The target is a putative methylated DNA-protein cysteine methyltransferase from Gammaproteobacteria.

Target sequence: MNDSQKIYQVLHSIPKGRLCSYGEVAKLAGLPGKARWVGKLLSQLPADSKLPWFRVINAQGKISFPPGSESHSRQLNHLIEEGSADHQGKILWRECRWC

Starting minibinder: NKKSRAQIETDNKVILLFDWSAQELLENRGDKLNEAEVKQELENILDDLVKEFPGVSQDVREYLKEQIDVVVEAFREEKKRRAQ

Co-folded model of the target and the binder:
């Protein structure tokens, strides 16, 4: 299984309502220290991808897109819908961290 | 407002690459670096990104300089928390 497939497998396994950091996804895929590559790989997913890319955020518990951007709002809305962010938009990082 | 689609795409790419590179830095070397060294490494990351993407807008460059301080503060707070 190639490295991209290892990342996709980890991504698919993140449960609904849980969160991982880019570094944790890389580590779980057997590719420790590849946080930047994970970010780039997820950004290349097609718009209709069923992989739960939105469950991956940075290790500070923040969405990597700029606050106020459309992409930030889209990811945050996924997290609110799944309960990993509250209705005010606070990401519940400590509570929902899977790894 | 006045930014083209291509400018927005470049700006967003640089912002994302900075954040992901900062994550990789902290994961790989954060335990071995002090606050000043983390700040310098983040400045180096931004400088390298500006060289790779010279078309990135000035307002994004200034935003990322501010984000360096945000990341350094988060690093300082995490070190303080672990010392307790």
């Amino acid at each position: 299984m190639n490295d991209s497939q290892k990342i996709y497998q980890v991504l698919h396994s993140i449960p609904k309502g849980r969160l991982c950091s880019y570094g944790e996804v890389a580590k779980l895929a057997g590719l420790p220290g590849k946080a930047r590559w994970v970010g780039k790989l997820l950004s290349q997913l097609p718009a209709d991808s069923k992989l739960p890319w939105f469950r991956v955020i940075n290790a500070q518990g923040k969405i990597s897109f700029p606050p106020g951007s459309e992409s930030h709002s889209r990811q945050l809305n996924h997290l609110i819908e799944e309960g990993s962010a509250d209705h005010q938009g606070k990401i519940l990082w400590r509570e929902c961290r899977w790894c | 407002n006045k930014k083209s689609r291509a400018q927005i795409e470049t700006d967003n790419k640089v912002i994302l690459l900075f954040d992901w590179s900062a994550q990789e830095l902290l994961e790989n070397r954060g335990d071995k670096l002090n606050e000043a060294e983390v700040k310098q490494e983040l400045e180096n990351i931004l400088d390298d990104l500006v060289k790779e993407f010279p078309g990135v807008s000035q307002d994004v460059r200034e935003y990322l300089k501010e984000q360096i301080d945000v990341v350094v503060e988060a690093f300082r707070e995490e070190k303080k928390r672990r010392a307790q």

All structures and binding effects here are computed, not measured, and may be mistaken.

What happens when the binder's first helix takes N to D at position 12 and Q to E at position 23? The result is a better predicted binder and becomes the reference, the design to build on. D12 meets target F65 and hydrogen-bonds to S71. E23 trades hydrogen bonds with target A59 and Q60 for ones with S21 and the G23 backbone. Carboxylates plausibly suit these donors, though neither swap earns credit alone.

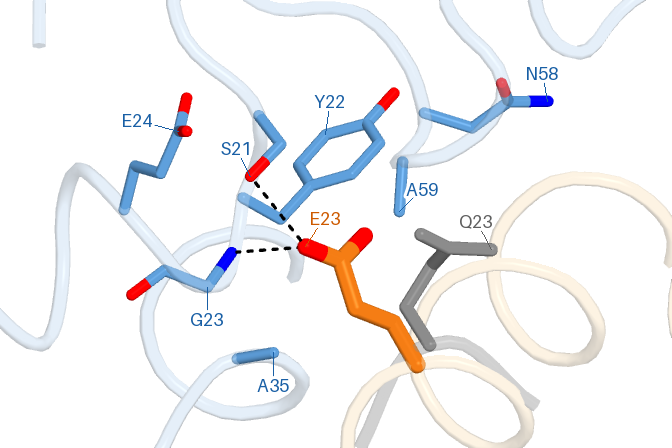
Q to E at position 23 near target S21, G23 and A59, with the old side chain gray, the new orange and the target blue. Throughout, dashed lines are the polar contacts of just the one model drawn; the discussion ignores those that don't recur across predictions.

What about K to R at position 13 with F to H at position 75? The calculation disfavors the pair. Neither position holds a lasting contact before or after, so the interface offers no explanation.

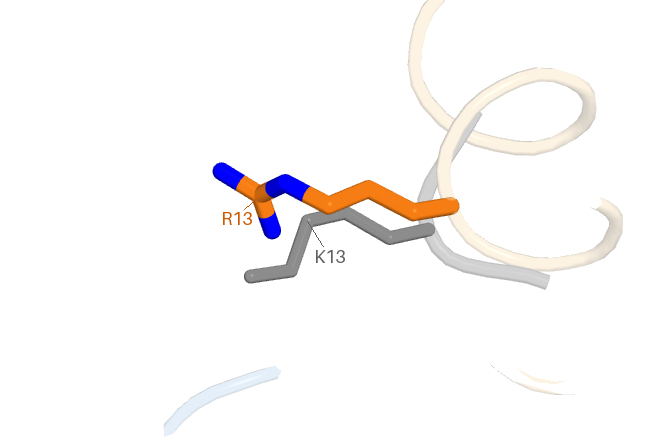
K to R at position 13, with no target residue close enough to draw.

How do D to H at position 19 and A to Q at position 74 fare? They are expected to hurt badly. D19 hydrogen-bonds to target N58 and S64, whereas H19 only grazes S64, and binder D12 loses its contacts too. A new bond from Q74, on the third helix, to target Q60 apparently cannot compensate.

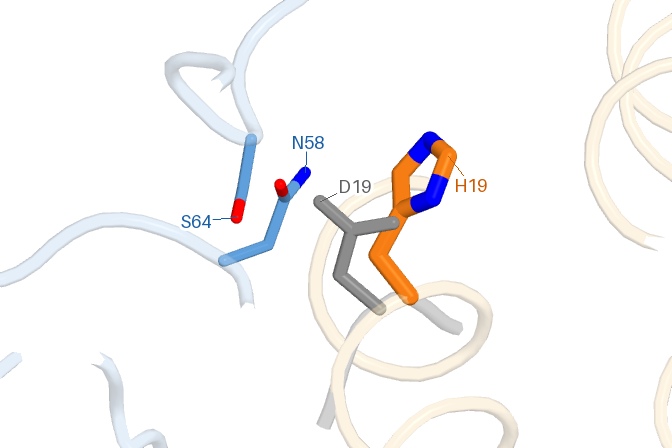
D to H at position 19, beside target N58 and S64.

And D to M at position 19, with E to Q at position 23? By the model, binding is far less likely. The variant cannot be placed reliably, so its contacts are unknown, but both swaps remove carboxylates that bond to the target in the reference.

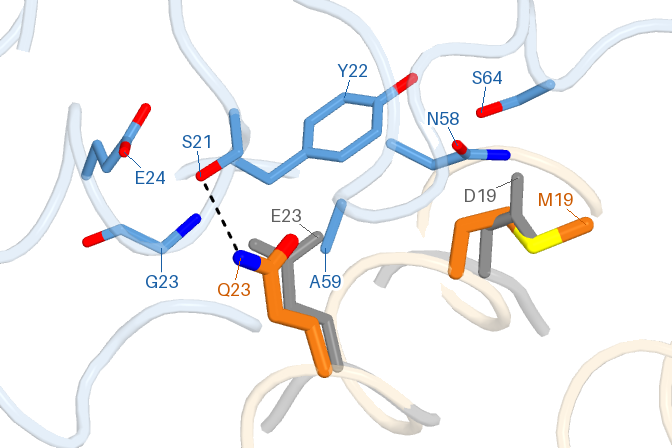
D to M at position 19 and E to Q at position 23, near target Y22, N58 and S64.

Suppose K to R at position 13 comes with D to A at position 19? The calculation favors this pair, which enters the reference. R13 hydrogen-bonds to target S43. A19 gives up the bonds to target N58 and S64 and rests against Y22, while binder L16 and L17 gain contacts. A small nonpolar side chain may let the helix settle differently, but the two contributions are not separated.

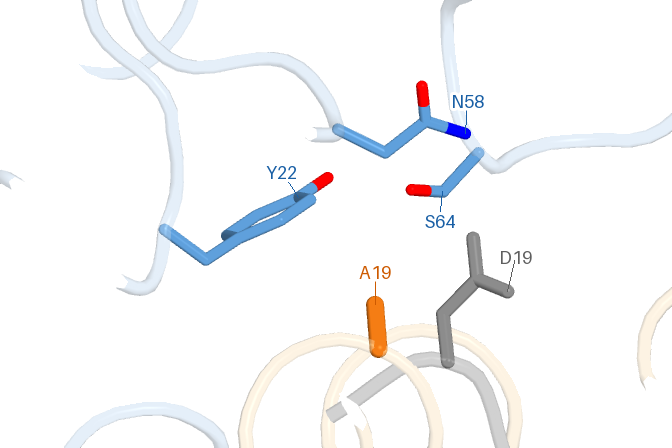
D to A at position 19, among target Y22, N58 and S64.

What follows from I to L at position 15 and E to A at position 52? A much poorer predicted binder. L15 keeps target F65 and P66 but loses S64, and the binder's second helix forfeits its salt bridge to target R36. Either the altered branching or the missing charge could be responsible.

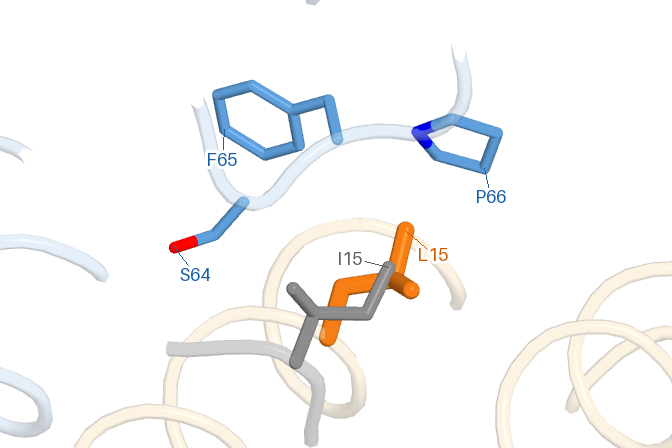
I to L at position 15, beside target S64, F65 and P66.

Where do R to S at position 13 and Y to V at position 63 lead? Predicted binding is about the same, and the reference stays. S13 still bonds to target S43. V63 touches only target P66, losing the tyrosine's bonds to the S64 and F65 backbone; new third-helix contacts with target Q60 may offset that.

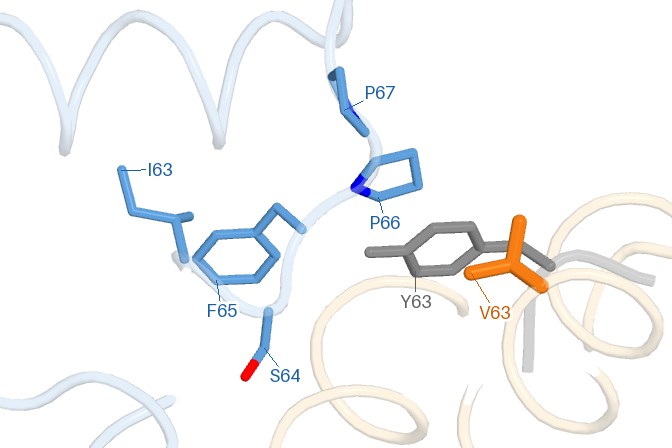
Y to V at position 63, by the target loop from I63 to P67.

What of I to R at position 15 with A to D at position 19? This round is strongly disfavored by the calculation. D19 regains its bonds to target N58 and S64, but R15 retains only P66, and the binder shifts, losing bonds to target S71 and S43. A long, charged side chain may fit poorly where isoleucine lies against the loop.

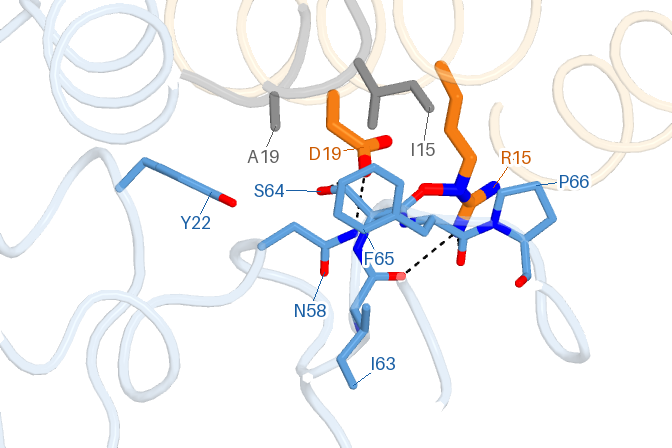
I to R at position 15 and A to D at position 19, near target N58, S64 and P66.

How does the binder take I to P at position 8, D to S at position 12, A to I at position 19 and E to K at position 23? It becomes far less likely to bind, by the model. No dependable placement emerges. Proline can disrupt a helix and lysine reverses a charge at the interface, but blame cannot be assigned.

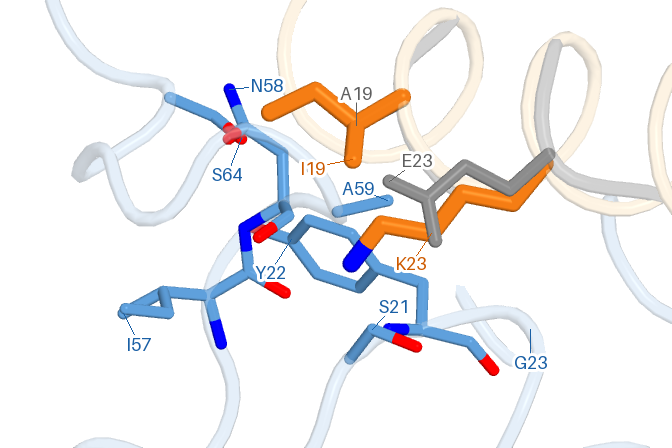
A to I at position 19 and E to K at position 23, overlaid on the reference pose near target Y22, G23 and N58.

What if the swaps are E to D at position 23 and Y to R at position 63? Together they are expected to hurt greatly. D23 keeps the backbone bonds to target Y22, G23 and A59 but loses N58, and R63 holds only target P66. Since losing the tyrosine was tolerated earlier, the shorter acid or the new positive charge may matter more.

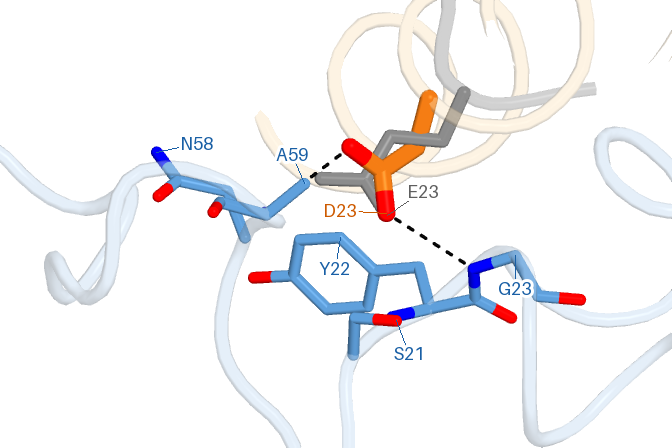
E to D at position 23, near target Y22, G23, N58 and A59.

And I to L at position 15 alongside Y to L at position 63? This is a far poorer predicted binder, with no trustworthy arrangement on the target. Both rounds with L15 fare badly, suggesting that isoleucine's shape matters, though neither tests it alone.

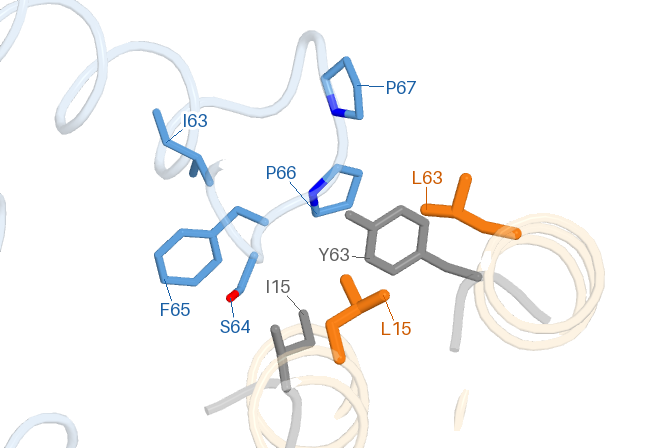
I to L at position 15 and Y to L at position 63, by target S64, F65 and P66.

What comes of A to W at position 19, W to G at position 20, E to Q at position 24 and K to Q at position 32? The set is expected to help, and all four join the reference. W19 lies against target Y22, N58 and S64 and bonds to the S64 backbone. G20 surrenders tryptophan's broad contacts but forms a backbone-to-backbone hydrogen bond with target R36. Q24 also reaches that residue, while Q32 stays off the interface. Moving the bulk one position along may let the helix approach more closely.

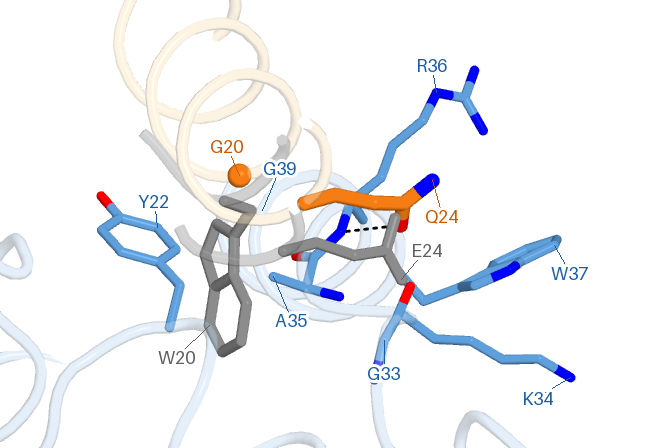
W to G at position 20 and E to Q at position 24, near target Y22, G33 and R36.

What would you expect from R to I at position 5, R to T at position 13, Q to W at position 24 and Y to M at position 63? The calculation heavily disfavors them. Position 5 makes no lasting contact either way. T13 loses the backbone bond to target S43, W24 replaces those to A35 and R36 with one to G33, and M63 keeps only P66. Binder W19 also loses its hydrogen bond and E27 its salt bridge, so the cost may be cumulative.

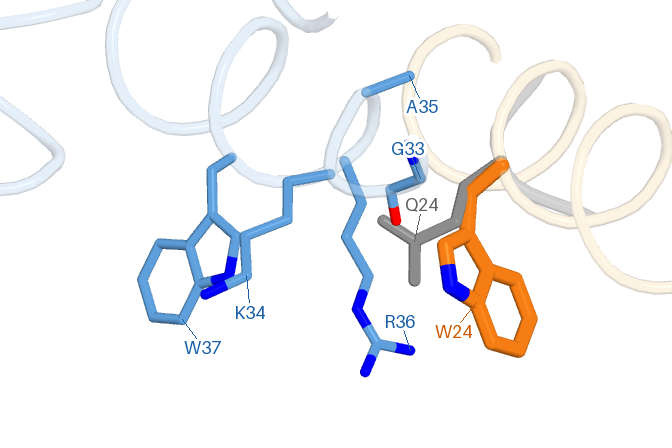
Q to W at position 24, beside target G33, A35 and R36.

How about I to P at position 15, L to Y at position 16, E to K at position 23 and Y to L at position 63? The model makes binding much less likely and finds no convincing placement. All four replace residues that touch the target. A mid-helix proline and a lysine where an acid accepted hydrogen bonds are plausible culprits.

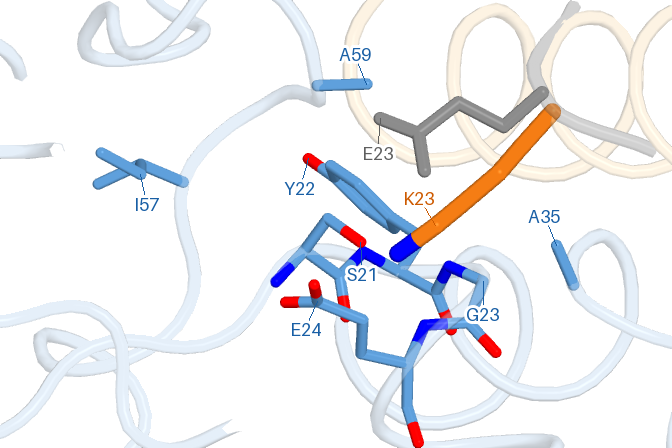
E to K at position 23, overlaid on the reference pose near target Y22, G23 and A59.

What do R to N at position 13, L to D at position 17, G to M at position 20 and E to Q at position 27 produce? A much poorer predicted binder. N13 still bonds to target S43, D17 gains a salt bridge to R36, and M20 touches Y22 and G39, among others. However, Q27 loses the salt bridge to target K27, and binder Q24 lets go of target K34 and R36. With W19 present, a side chain at position 20 may prop the helix away.

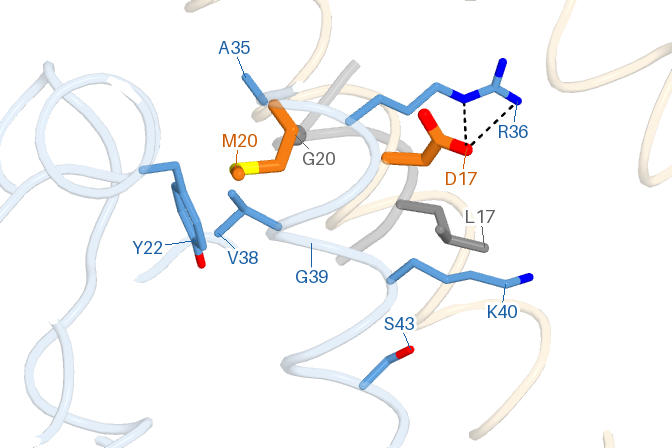
L to D at position 17 and G to M at position 20, near target Y22, R36 and K40.

What is the effect of Q to E at position 24 and E to D at position 27? The calculation has no real preference, so the reference stands. E24 preserves the backbone bonds to target A35 and R36. The shorter D27 loses the bridge to target K27, suggesting that it is dispensable here.

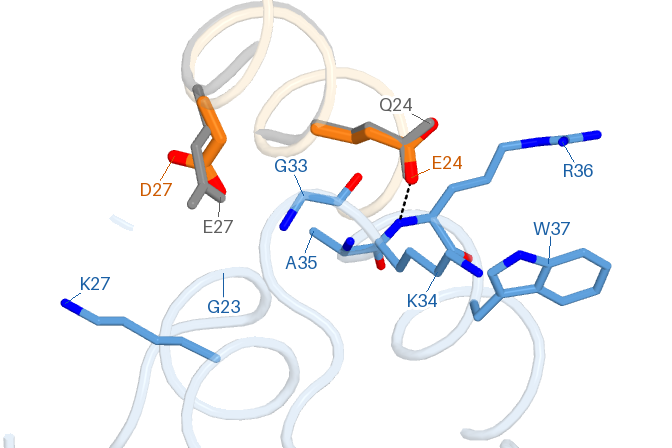
Q to E at position 24 and E to D at position 27, near target K27, A35 and R36.

And L to M at position 17 with V to I at position 71? Binding is about as likely as before, by the model, and neither swap is kept. M17 adds target S43 to its contact with K40, while I71, like the valine, merely brushes target Q60.

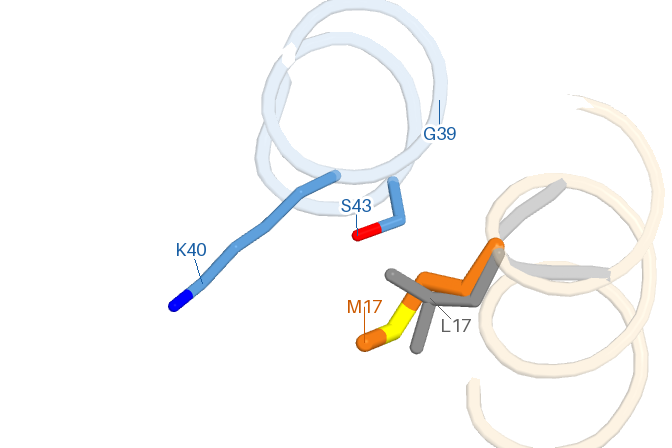
L to M at position 17, beside target G39, K40 and S43.

The best design is thus the reference from round twelve, a far better predicted binder than the start, with a confidently modelled interface. It carries D12, R13, W19, G20, E23, Q24 and Q32.

Its sequence: NKKSRAQIETDDRVILLFWGSAEQLLENRGDQLNEAEVKQELENILDDLVKEFPGVSQDVREYLKEQIDVVVEAFREEKKRRAQ

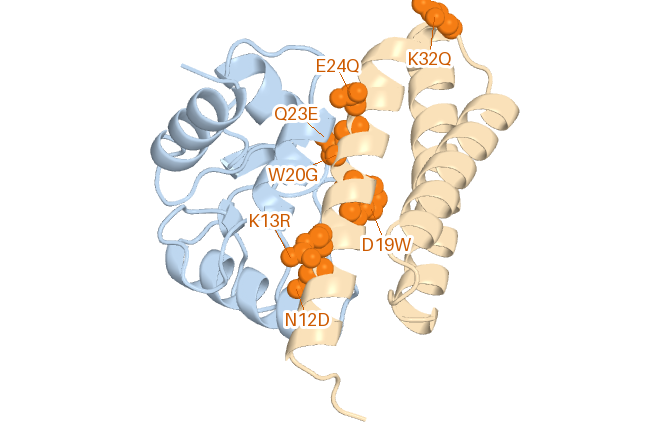
The whole final complex, target pale blue and binder pale orange, with side chains that differ from the start as orange spheres.

So what does this target want? The predictions favor a first helix that combines nonpolar packing with hydrogen bonds to the target's backbone. Branched I15 lies along target S64 to P66, and nonpolar L16 against Y22, L42 and F65. Aromatic W19, paired with tiny G20, covers target Y22 while the binder's backbone meets R36. Glutamate at position 23 bonds to target Y22, G23 and A59, and glutamine or glutamate at position 24 to A35 and R36. Polar side chains at positions 12 and 13 engage target S71 and S43. From the third helix, Y63 adds loop contacts, although valine is tolerated in one pairing.

The predictions disfavor designs that replace I15, shorten E23 or remove its negative charge, put proline in the first helix, or add bulk at position 20 or 24 once W19 is present. Each of those cautions comes from swaps made in combination, so each remains an inference.